# Side-chain changes in a minibinder against TsaE

The binder covers a surface near the N-terminus of TsaE, a tRNA threonylcarbamoyladenosine biosynthesis protein from Eubacteriales. Here a helix bearing both nonpolar and charged side chains lies beside β-strands.

Target sequence: MIKINSEEETRALGLLIANDIEAGDVIALLGDLGTGKTALTGYIAEGLGVKENVSSPTFTIVKEYKSGRLPLYHYDVYRLSNGDELLDTGAEDYLSGEGVCIIEWADIVADVLPEESVIIKIEYGEKEDERIVTIEQ

Starting binder, 84 residues: QDVISEAYSLFFEIGGDYDSGEFLEALLEGEFDYDEFAEAIEDLNLTDEEIDELLEQANSIDDEELSAARIAFAYVLLRLRRRR

In silico complex, binder last:
Amino acid sequence: MIKINSEEETRALGLLIANDIEAGDVIALLGDLGTGKTALTGYIAEGLGVKENVSSPTFTIVKEYKSGRLPLYHYDVYRLSNGDELLDTGAEDYLSGEGVCIIEWADIVADVLPEESVIIKIEYGEKEDERIVTIEQ
Amino acid sequence: QDVISEAYSLFFEIGGDYDSGEFLEALLEGEFDYDEFAEAIEDLNLTDEEIDELLEQANSIDDEELSAARIAFAYVLLRLRRRR
């Protein structure tokens, strides 16, 4: 696990993750509201060279960013019930494509994610500003 | 052996060269050779127990000037742990 103690450290982690991202990668972001999933997504996007500000696509479910070194497909599935609803949005083409998918609240749709998906979990730590990050594949 | 000391030496070289803001900019602009750093750590052939010890120590560092470097060190160690 990695302890995160500030926004600057979240940015460091995001830039490092972006350095490892390859075409076709799927990143499942897990964590409760306010743990920093969207912030980490924004820093990953920054590391990919995305020029736009990143915000969670709460109502549109997906937002596409093409200004970086890879197409980035940012999902927020909080309002979905299951993986079948995600597939109904046409997500299959993005999940199997040559860009990178970052999916917030991905546990909701875990049943349709590729087995090789990278799982990043962000939890509150013991201290107010502390977060605990685990990364699994 | 002293592979633990060598890992710390590689980590502290970042802190000698950069404050955290400088390091983040170097990462973003491709001026810091992350792959060379990661390879140097990997070449130490750390055991899983040594990686876990270094991760615990990295997570306890609270020096603001080492903040971003600490994350890079922890991330490389975690990546090595996952490969095994």

Binder helices 2 and 3 meet the target helix spanning Glu8 to Asp20, helix 4 meets the target's first residues, and helix 5 covers both regions. All structures and outcomes are computed, without experimental confirmation. Each design is compared with the parent sequence, the best so far.

## Design 1: S60E+R79H

If the binder carried S60E+R79H, would binding get stronger?

Prediction: Yes, it would, and both changes carry forward. Glu60 forms a salt bridge with target Lys3, where serine has no steady contact. His79 gives up arginine's bridge to target Asp20. The new pairing may outweigh that loss, though neither change is tested alone.

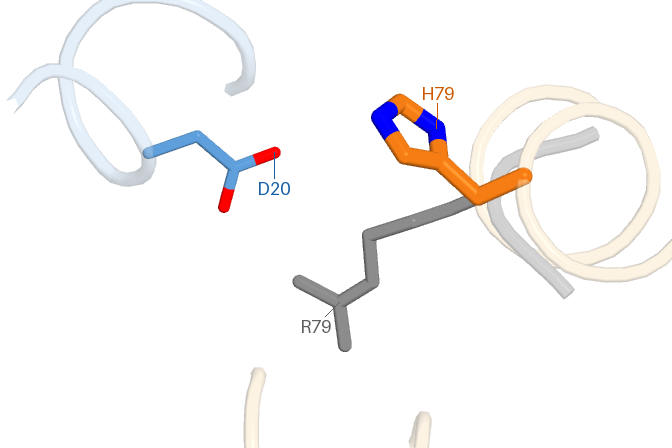
R79H beside target Asp20, with the old side chain gray, the new orange and target residues blue. The close-ups each come from a single predicted structure, whose polar contacts are dashed; the text goes by what most predictions agree on, which may be fewer bonds.

## Design 2: L27P+Y75I

How is binding affected by L27P+Y75I?

Prediction: Very negatively, and no reliable complex emerges. In the parent, Leu27 and Tyr75 both cover target Leu16 and its nonpolar neighbors. Proline probably distorts helix 2, while isoleucine lacks the ring's reach.

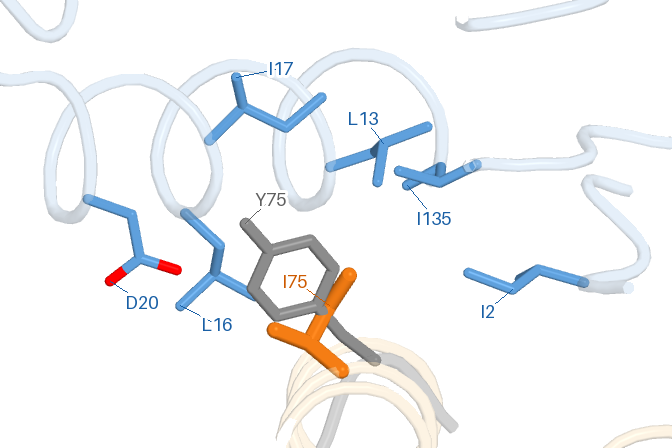
Y75I with target Ile2, Leu13, Leu16, Ile17, Asp20 and Ile135.

## Design 3: Q1S+L28K+Y34V

Does Q1S+L28K+Y34V help or harm binding?

Prediction: It helps, and this becomes the parent sequence. Lys28 keeps leucine's contact with target Leu15 and adds a salt bridge to target Glu46, despite nearby Arg11. Lysine's hydrocarbon stem and charged tip plausibly suit this mixed surface. Val34 still touches target Leu16, binder Asp35 gains a hydrogen bond to target Asn19, and position 1 stays off the interface.

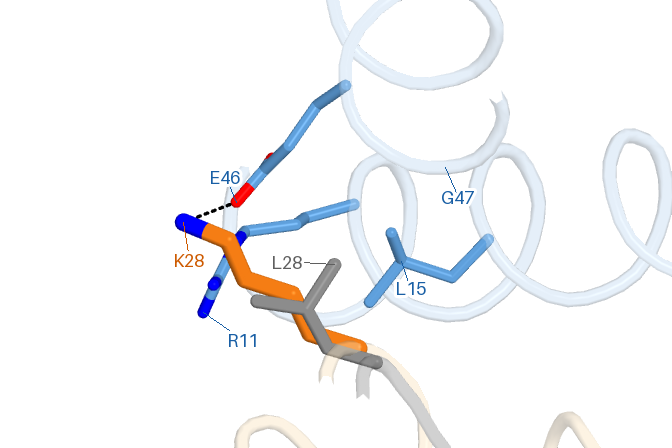
L28K with target Arg11, Leu15 and Glu46.

## Design 4: S20Y+D35S+R70D+H79K

What is the expected binding outcome of S20Y+D35S+R70D+H79K?

Prediction: Probably greatly diminished binding, with the binder's placement uncertain. The parent's Arg70 pairs with target Glu9, which aspartate could repel. Binder Ser20 and Asp35, hydrogen-bonded to target Glu8 and Asn19, are also replaced, so blame may be shared.

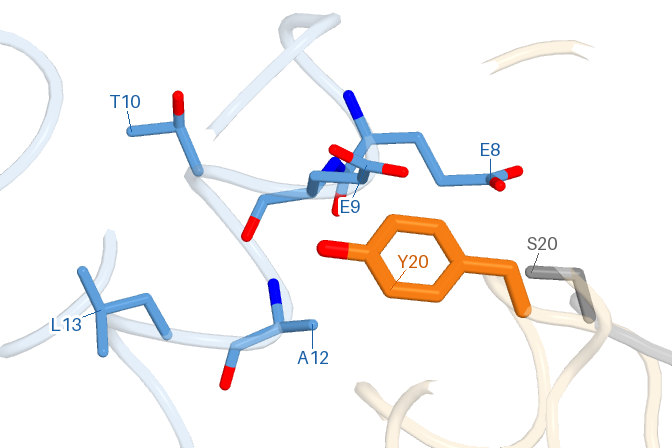
S20Y overlaid on the parent's pose, near target Glu8, Glu9 and Ala12.

## Design 5: S20N+L24F+D35K+N59H

Does S20N+L24F+D35K+N59H make the association less stable?

Prediction: Yes, much less stable. His59 loses asparagine's hydrogen bonds to the backbone of target Met1 and Lys3, and Lys35 leaves target Asn19. Binder Glu25 and Glu60 lose their salt bridges too. Extra packing by Asn20 and Phe24 on the target helix apparently cannot compensate.

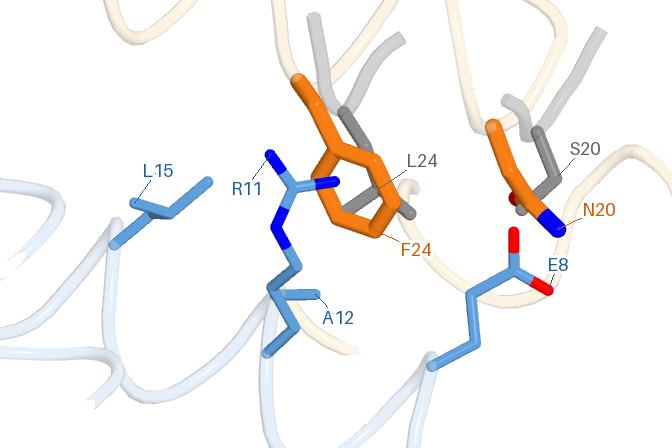
L24F+S20N with target Glu8, Arg11, Ala12 and Leu15.

## Design 6: E25R+L55F+A72E+A74L

If the binder carried E25R+L55F+A72E+A74L, would binding get stronger?

Prediction: No, it would weaken sharply. Arg25 forfeits glutamate's salt bridge with target Arg11, and Glu72 sets a charge against nonpolar target Leu16, both plausible costs. Positions 55 and 74 keep similar contacts.

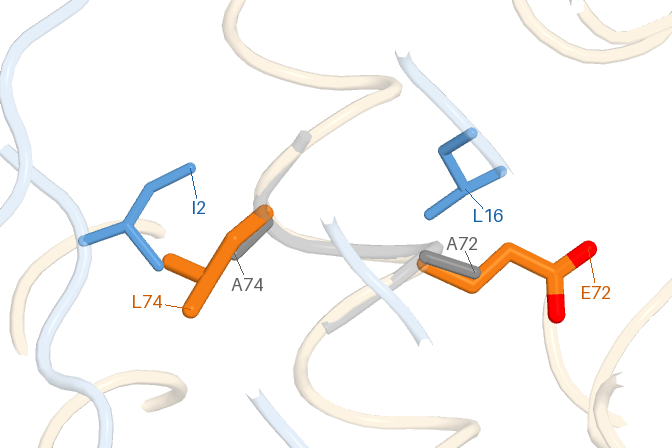
A72E+A74L with target Ile2 and Leu16.

## Design 7: K28W+R70H+Y75L+H79E

How is binding affected by K28W+R70H+Y75L+H79E?

Prediction: Very negatively, leaving no trustworthy structure. The changes remove the salt-bridge partners of target Glu46 and Glu9, along with binder Tyr75's ring, and may put an acid near target Asp20. Any of these could contribute.

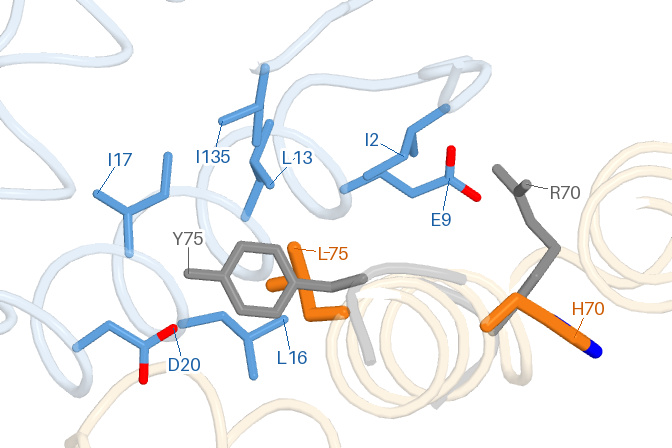
Y75L+R70H overlaid on the parent's pose, near target Glu9, Leu13, Leu16 and Asp20.

## Design 8: L24N+S67A+A74I+H79K

Does L24N+S67A+A74I+H79K help or harm binding?

Prediction: It helps, and all four changes join the parent sequence. Lys79 restores a salt bridge to target Asp20, which histidine only grazes. Asn24 adds a hydrogen bond to target Glu8's backbone, and binder Gly21 also bonds to that residue. Ala67 trades a hydrogen bond for packing on target Glu9, while Ile74 offers target Ile2 a larger nonpolar group. No single change can take the credit.

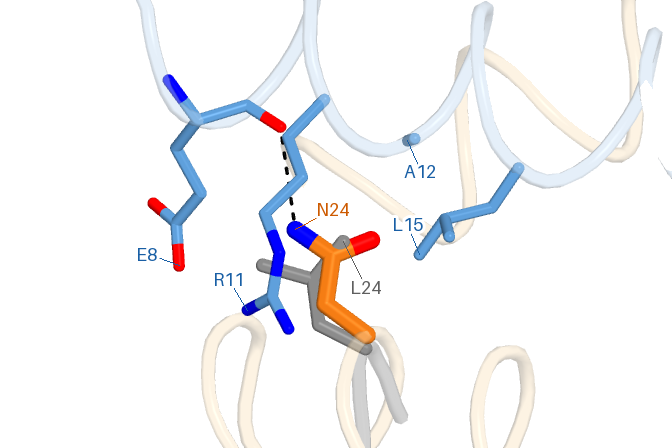
L24N with target Glu8, Arg11, Ala12 and Leu15.

## Design 9: N24Q+E25L

What is the expected binding outcome of N24Q+E25L?

Prediction: Probably diminished binding. The longer Gln24 adds hydrogen bonds to target Glu8 and Arg11 but leaves Ala12 and Leu15. Leu25 drops the salt bridge to target Arg11. These mixed gains and losses do not clearly explain the decline.

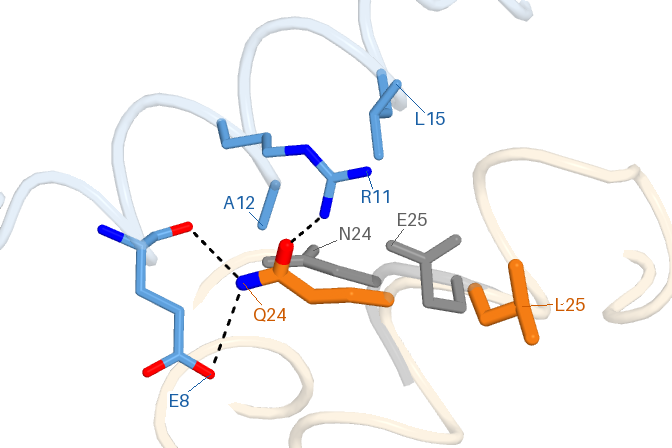
N24Q+E25L with target Glu8, Arg11, Ala12 and Leu15.

## Design 10: N24L+E25Q

Does N24L+E25Q make the association less stable?

Prediction: No, stability is about the same, and the parent stays. Leu24 rests against target Glu8, Arg11 and Ala12. The hydrogen bonds from binder Asn24 and Gly21 vanish, as does Glu25's salt bridge, suggesting they are dispensable or that packing offsets them.

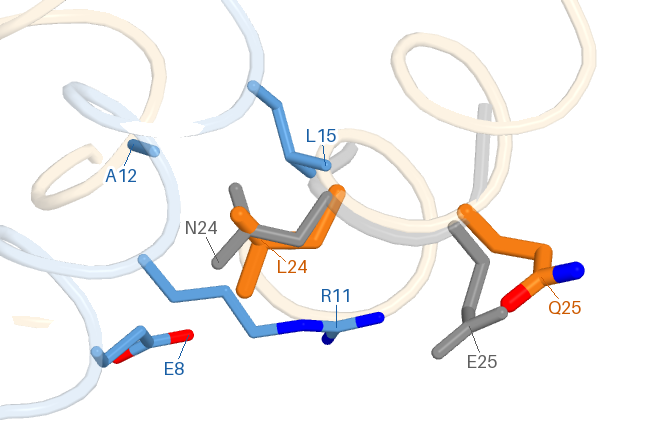
N24L+E25Q with target Glu8, Arg11, Ala12 and Leu15.

## Design 11: S20T+E25D+K28P+Y75L

If the binder carried S20T+E25D+K28P+Y75L, would binding get stronger?

Prediction: No, it would weaken greatly. Leu75 reaches target Leu13 and Leu16 but misses Ile17, Asp20 and Ile135. Pro28 loses the bridge to target Glu46 and may strain helix 2. Thr20 loses serine's hydrogen bond, while Asp25 still pairs with target Arg11.

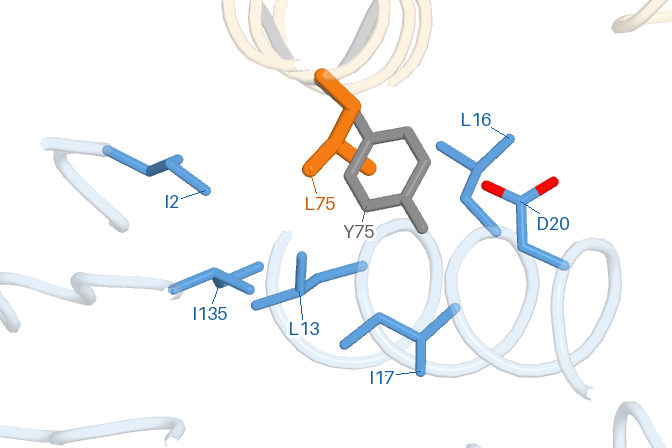
Y75L with target Leu13, Leu16, Ile17, Asp20 and Ile135.

## Design 12: D35H+N59L+E60R+R70L

How is binding affected by D35H+N59L+E60R+R70L?

Prediction: Very negatively, and the binder cannot be placed reliably. Leucine side chains cannot reproduce the hydrogen bonds from binder Asn59 and Arg70 to the target backbone. Arg60 probably repels target Lys3, which glutamate attracts.

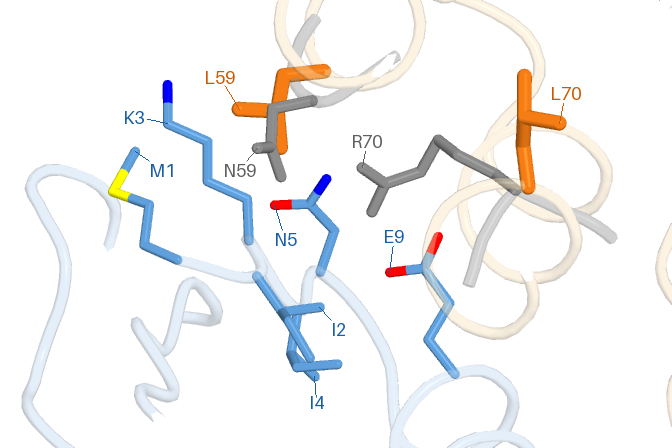
R70L+N59L overlaid on the parent's pose, near target Met1, Lys3 and Glu9.

## Design 13: N24S+V34H+N59D

Does N24S+V34H+N59D help or harm binding?

Prediction: It harms binding severely. Asp59 lacks asparagine's hydrogen-bond donor and loses the backbone bonds to target Met1 and Lys3, and binder Glu60's bridge disappears too. Ser24 hardly reaches the target helix. A new hydrogen bond from His34 to target Asp20 seems insufficient compensation.

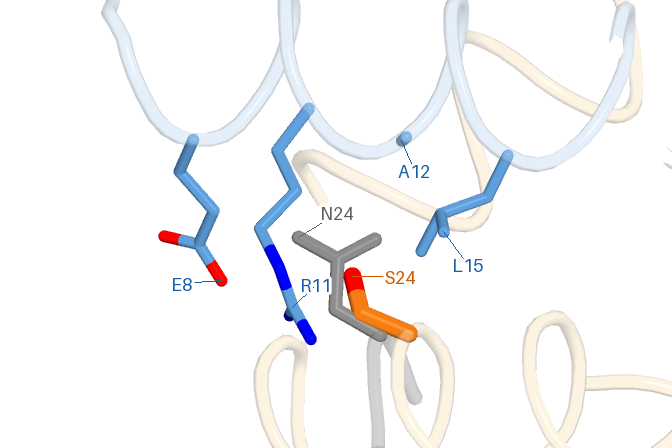
N24S with target Glu8, Arg11, Ala12 and Leu15.

## Design 14: L27V+K79S

What is the expected binding outcome of L27V+K79S?

Prediction: Probably much weaker binding. Val27 only brushes target Ala12, Leu15 and Leu16, which leucine covers, and Ser79 loses the bridge to target Asp20. Helix 2 also sheds its hydrogen bonds to target Glu8. One or both replacements may be too short.

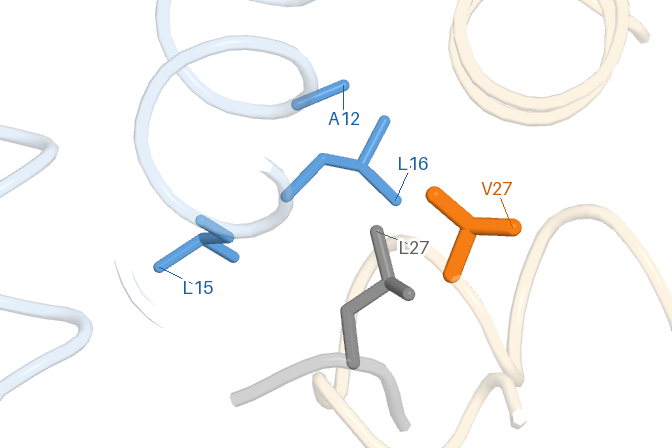
L27V with target Ala12, Leu15 and Leu16.

## Design 15: Y75F+R82K

Does Y75F+R82K make the association less stable?

Prediction: No, stability is essentially unchanged, and the parent stays. Phe75 keeps tyrosine's packing without its hydrogen bond to target Asp20, and Lys82 loses arginine's bond to target Ile135's backbone. The ring appears to matter more than either bond.

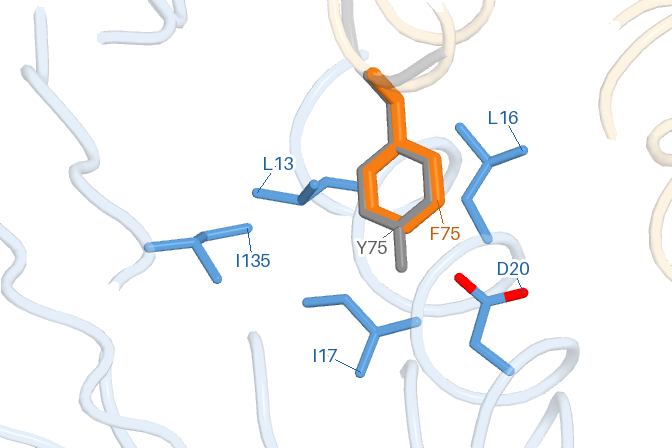
Y75F with target Leu13, Leu16, Ile17, Asp20 and Ile135.

## Design 16: A68Q+R70E+A72S+R82M

If the binder carried A68Q+R70E+A72S+R82M, would binding get stronger?

Prediction: No, it would weaken markedly. Glu70 faces target Glu9 with a like charge and loses arginine's bond to target Lys3's backbone. This likely outweighs new packing by Gln68 on target Glu8 and Met82 on target Ile135 and Glu136. Ser72 still meets target Leu16.

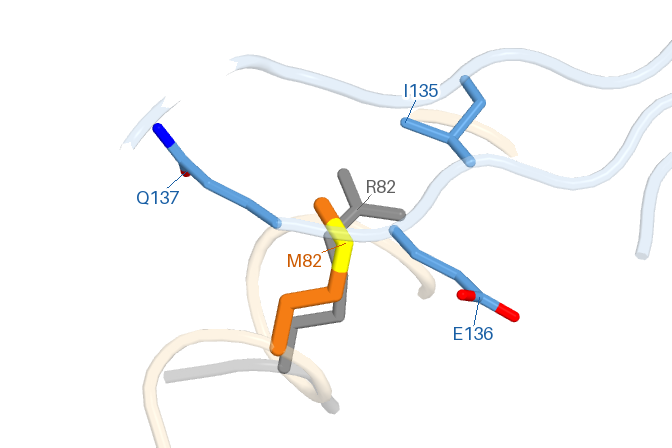
R82M with target Ile135, Glu136 and Gln137.

## Design 17: S20E+K28S+A67T

How is binding affected by S20E+K28S+A67T?

Prediction: Negatively. Glu20 loses serine's hydrogen bond to target Glu8, perhaps through repulsion. Ser28 offers target Glu46 a hydrogen bond in place of a salt bridge. Thr67 touches target Glu9 as alanine does.

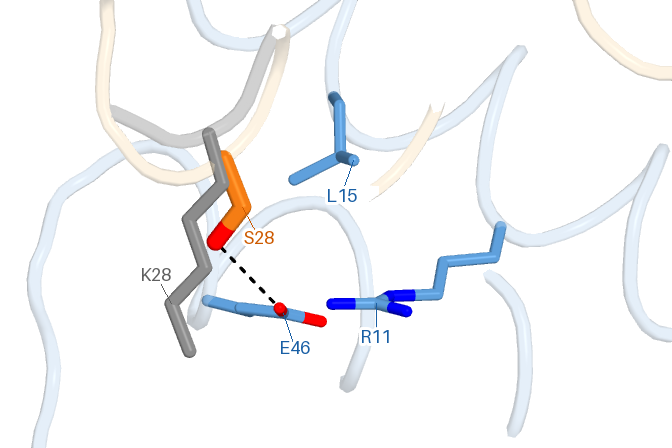
K28S with target Arg11, Leu15 and Glu46.

## Design 18: N24R+Y75I

Does N24R+Y75I help or harm binding?

Prediction: It harms binding greatly. Of tyrosine's partners, Ile75 retains only target Leu13, probably leaving the nonpolar patch poorly covered. Arg24 pairs with target Glu46 but sits near positively charged target Arg11, which loses its bridge to binder Glu25.

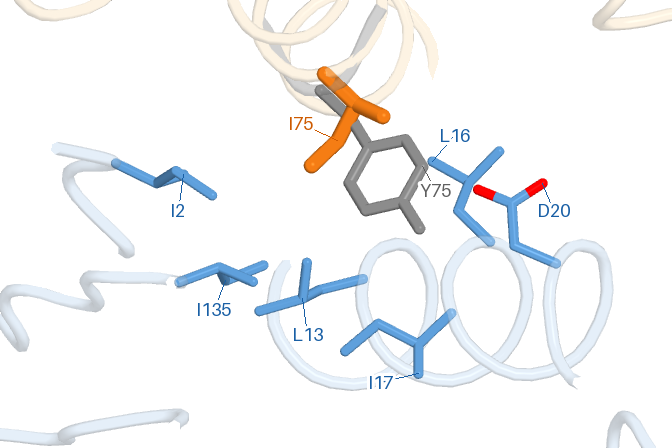
Y75I with target Leu13, Leu16, Ile17, Asp20 and Ile135.

## Design 19: N24Y+R70S+Y75K

What is the expected binding outcome of N24Y+R70S+Y75K?

Prediction: Probably far weaker binding, with no dependable complex to inspect. Ser70 cannot replace arginine's bridge to target Glu9, and Lys75 would bring charge to a largely nonpolar patch. Tyr24 may also crowd the target helix.

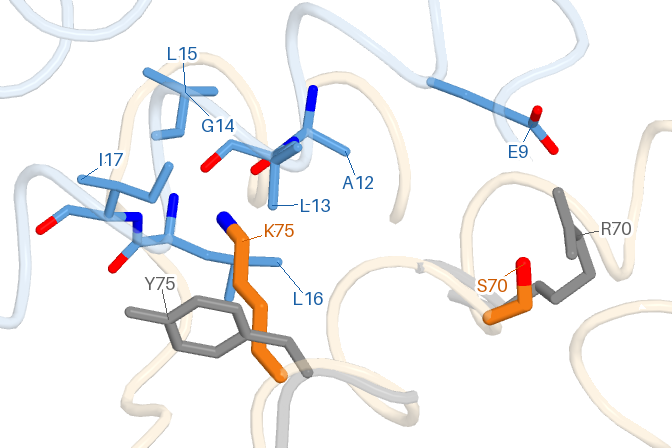
Y75K+R70S overlaid on the parent's pose, near target Glu9, Leu13, Leu16 and Ile17.

## The final sequence: Q1S+L24N+L28K+Y34V+S60E+S67A+A74I+R79K

Design 8, which builds on designs 1 and 3, is the best overall. Its interface is confidently modelled, and its predicted binding is far better than the starting binder's.

Final binder: SDVISEAYSLFFEIGGDYDSGEFNEALKEGEFDVDEFAEAIEDLNLTDEEIDELLEQANEIDDEELAAARIAFIYVLLKLRRRR

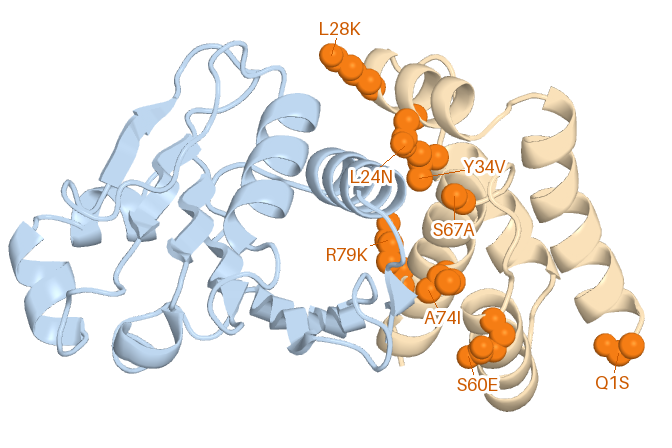
The final complex, with the target pale blue, the binder pale orange and side chains that differ from the start as orange spheres.

## What this target wants from a binder

Because the changes come in groups, preferences at single positions are inferences.

The predictions favor broad nonpolar cover of the target helix. Binder position 75 suits an aromatic ring, tyrosine or phenylalanine, spanning target Leu13, Leu16, Ile17 and Ile135. Binder Leu27, Val34, Ile71 and Ala72 complete that cover, while Ile74 and Leu78 meet target Ile2.

They also favor hydrogen-bond donors facing the target's N-terminal backbone: binder Asn59 and Arg70, the latter also pairing with target Glu9. Every design replacing either fares far worse. Around the edge, the improved designs add complementary charges, with binder Lys28, Glu60 and Lys79 facing target Glu46, Lys3 and Asp20, respectively. Binder positions 24, 25 and 82 tolerate some substitutions.

The predictions argue against proline in helix 2, nonaromatic residues at 75, shorter side chains at 27 or 28, acids at 70, and charges pressed against target Leu16.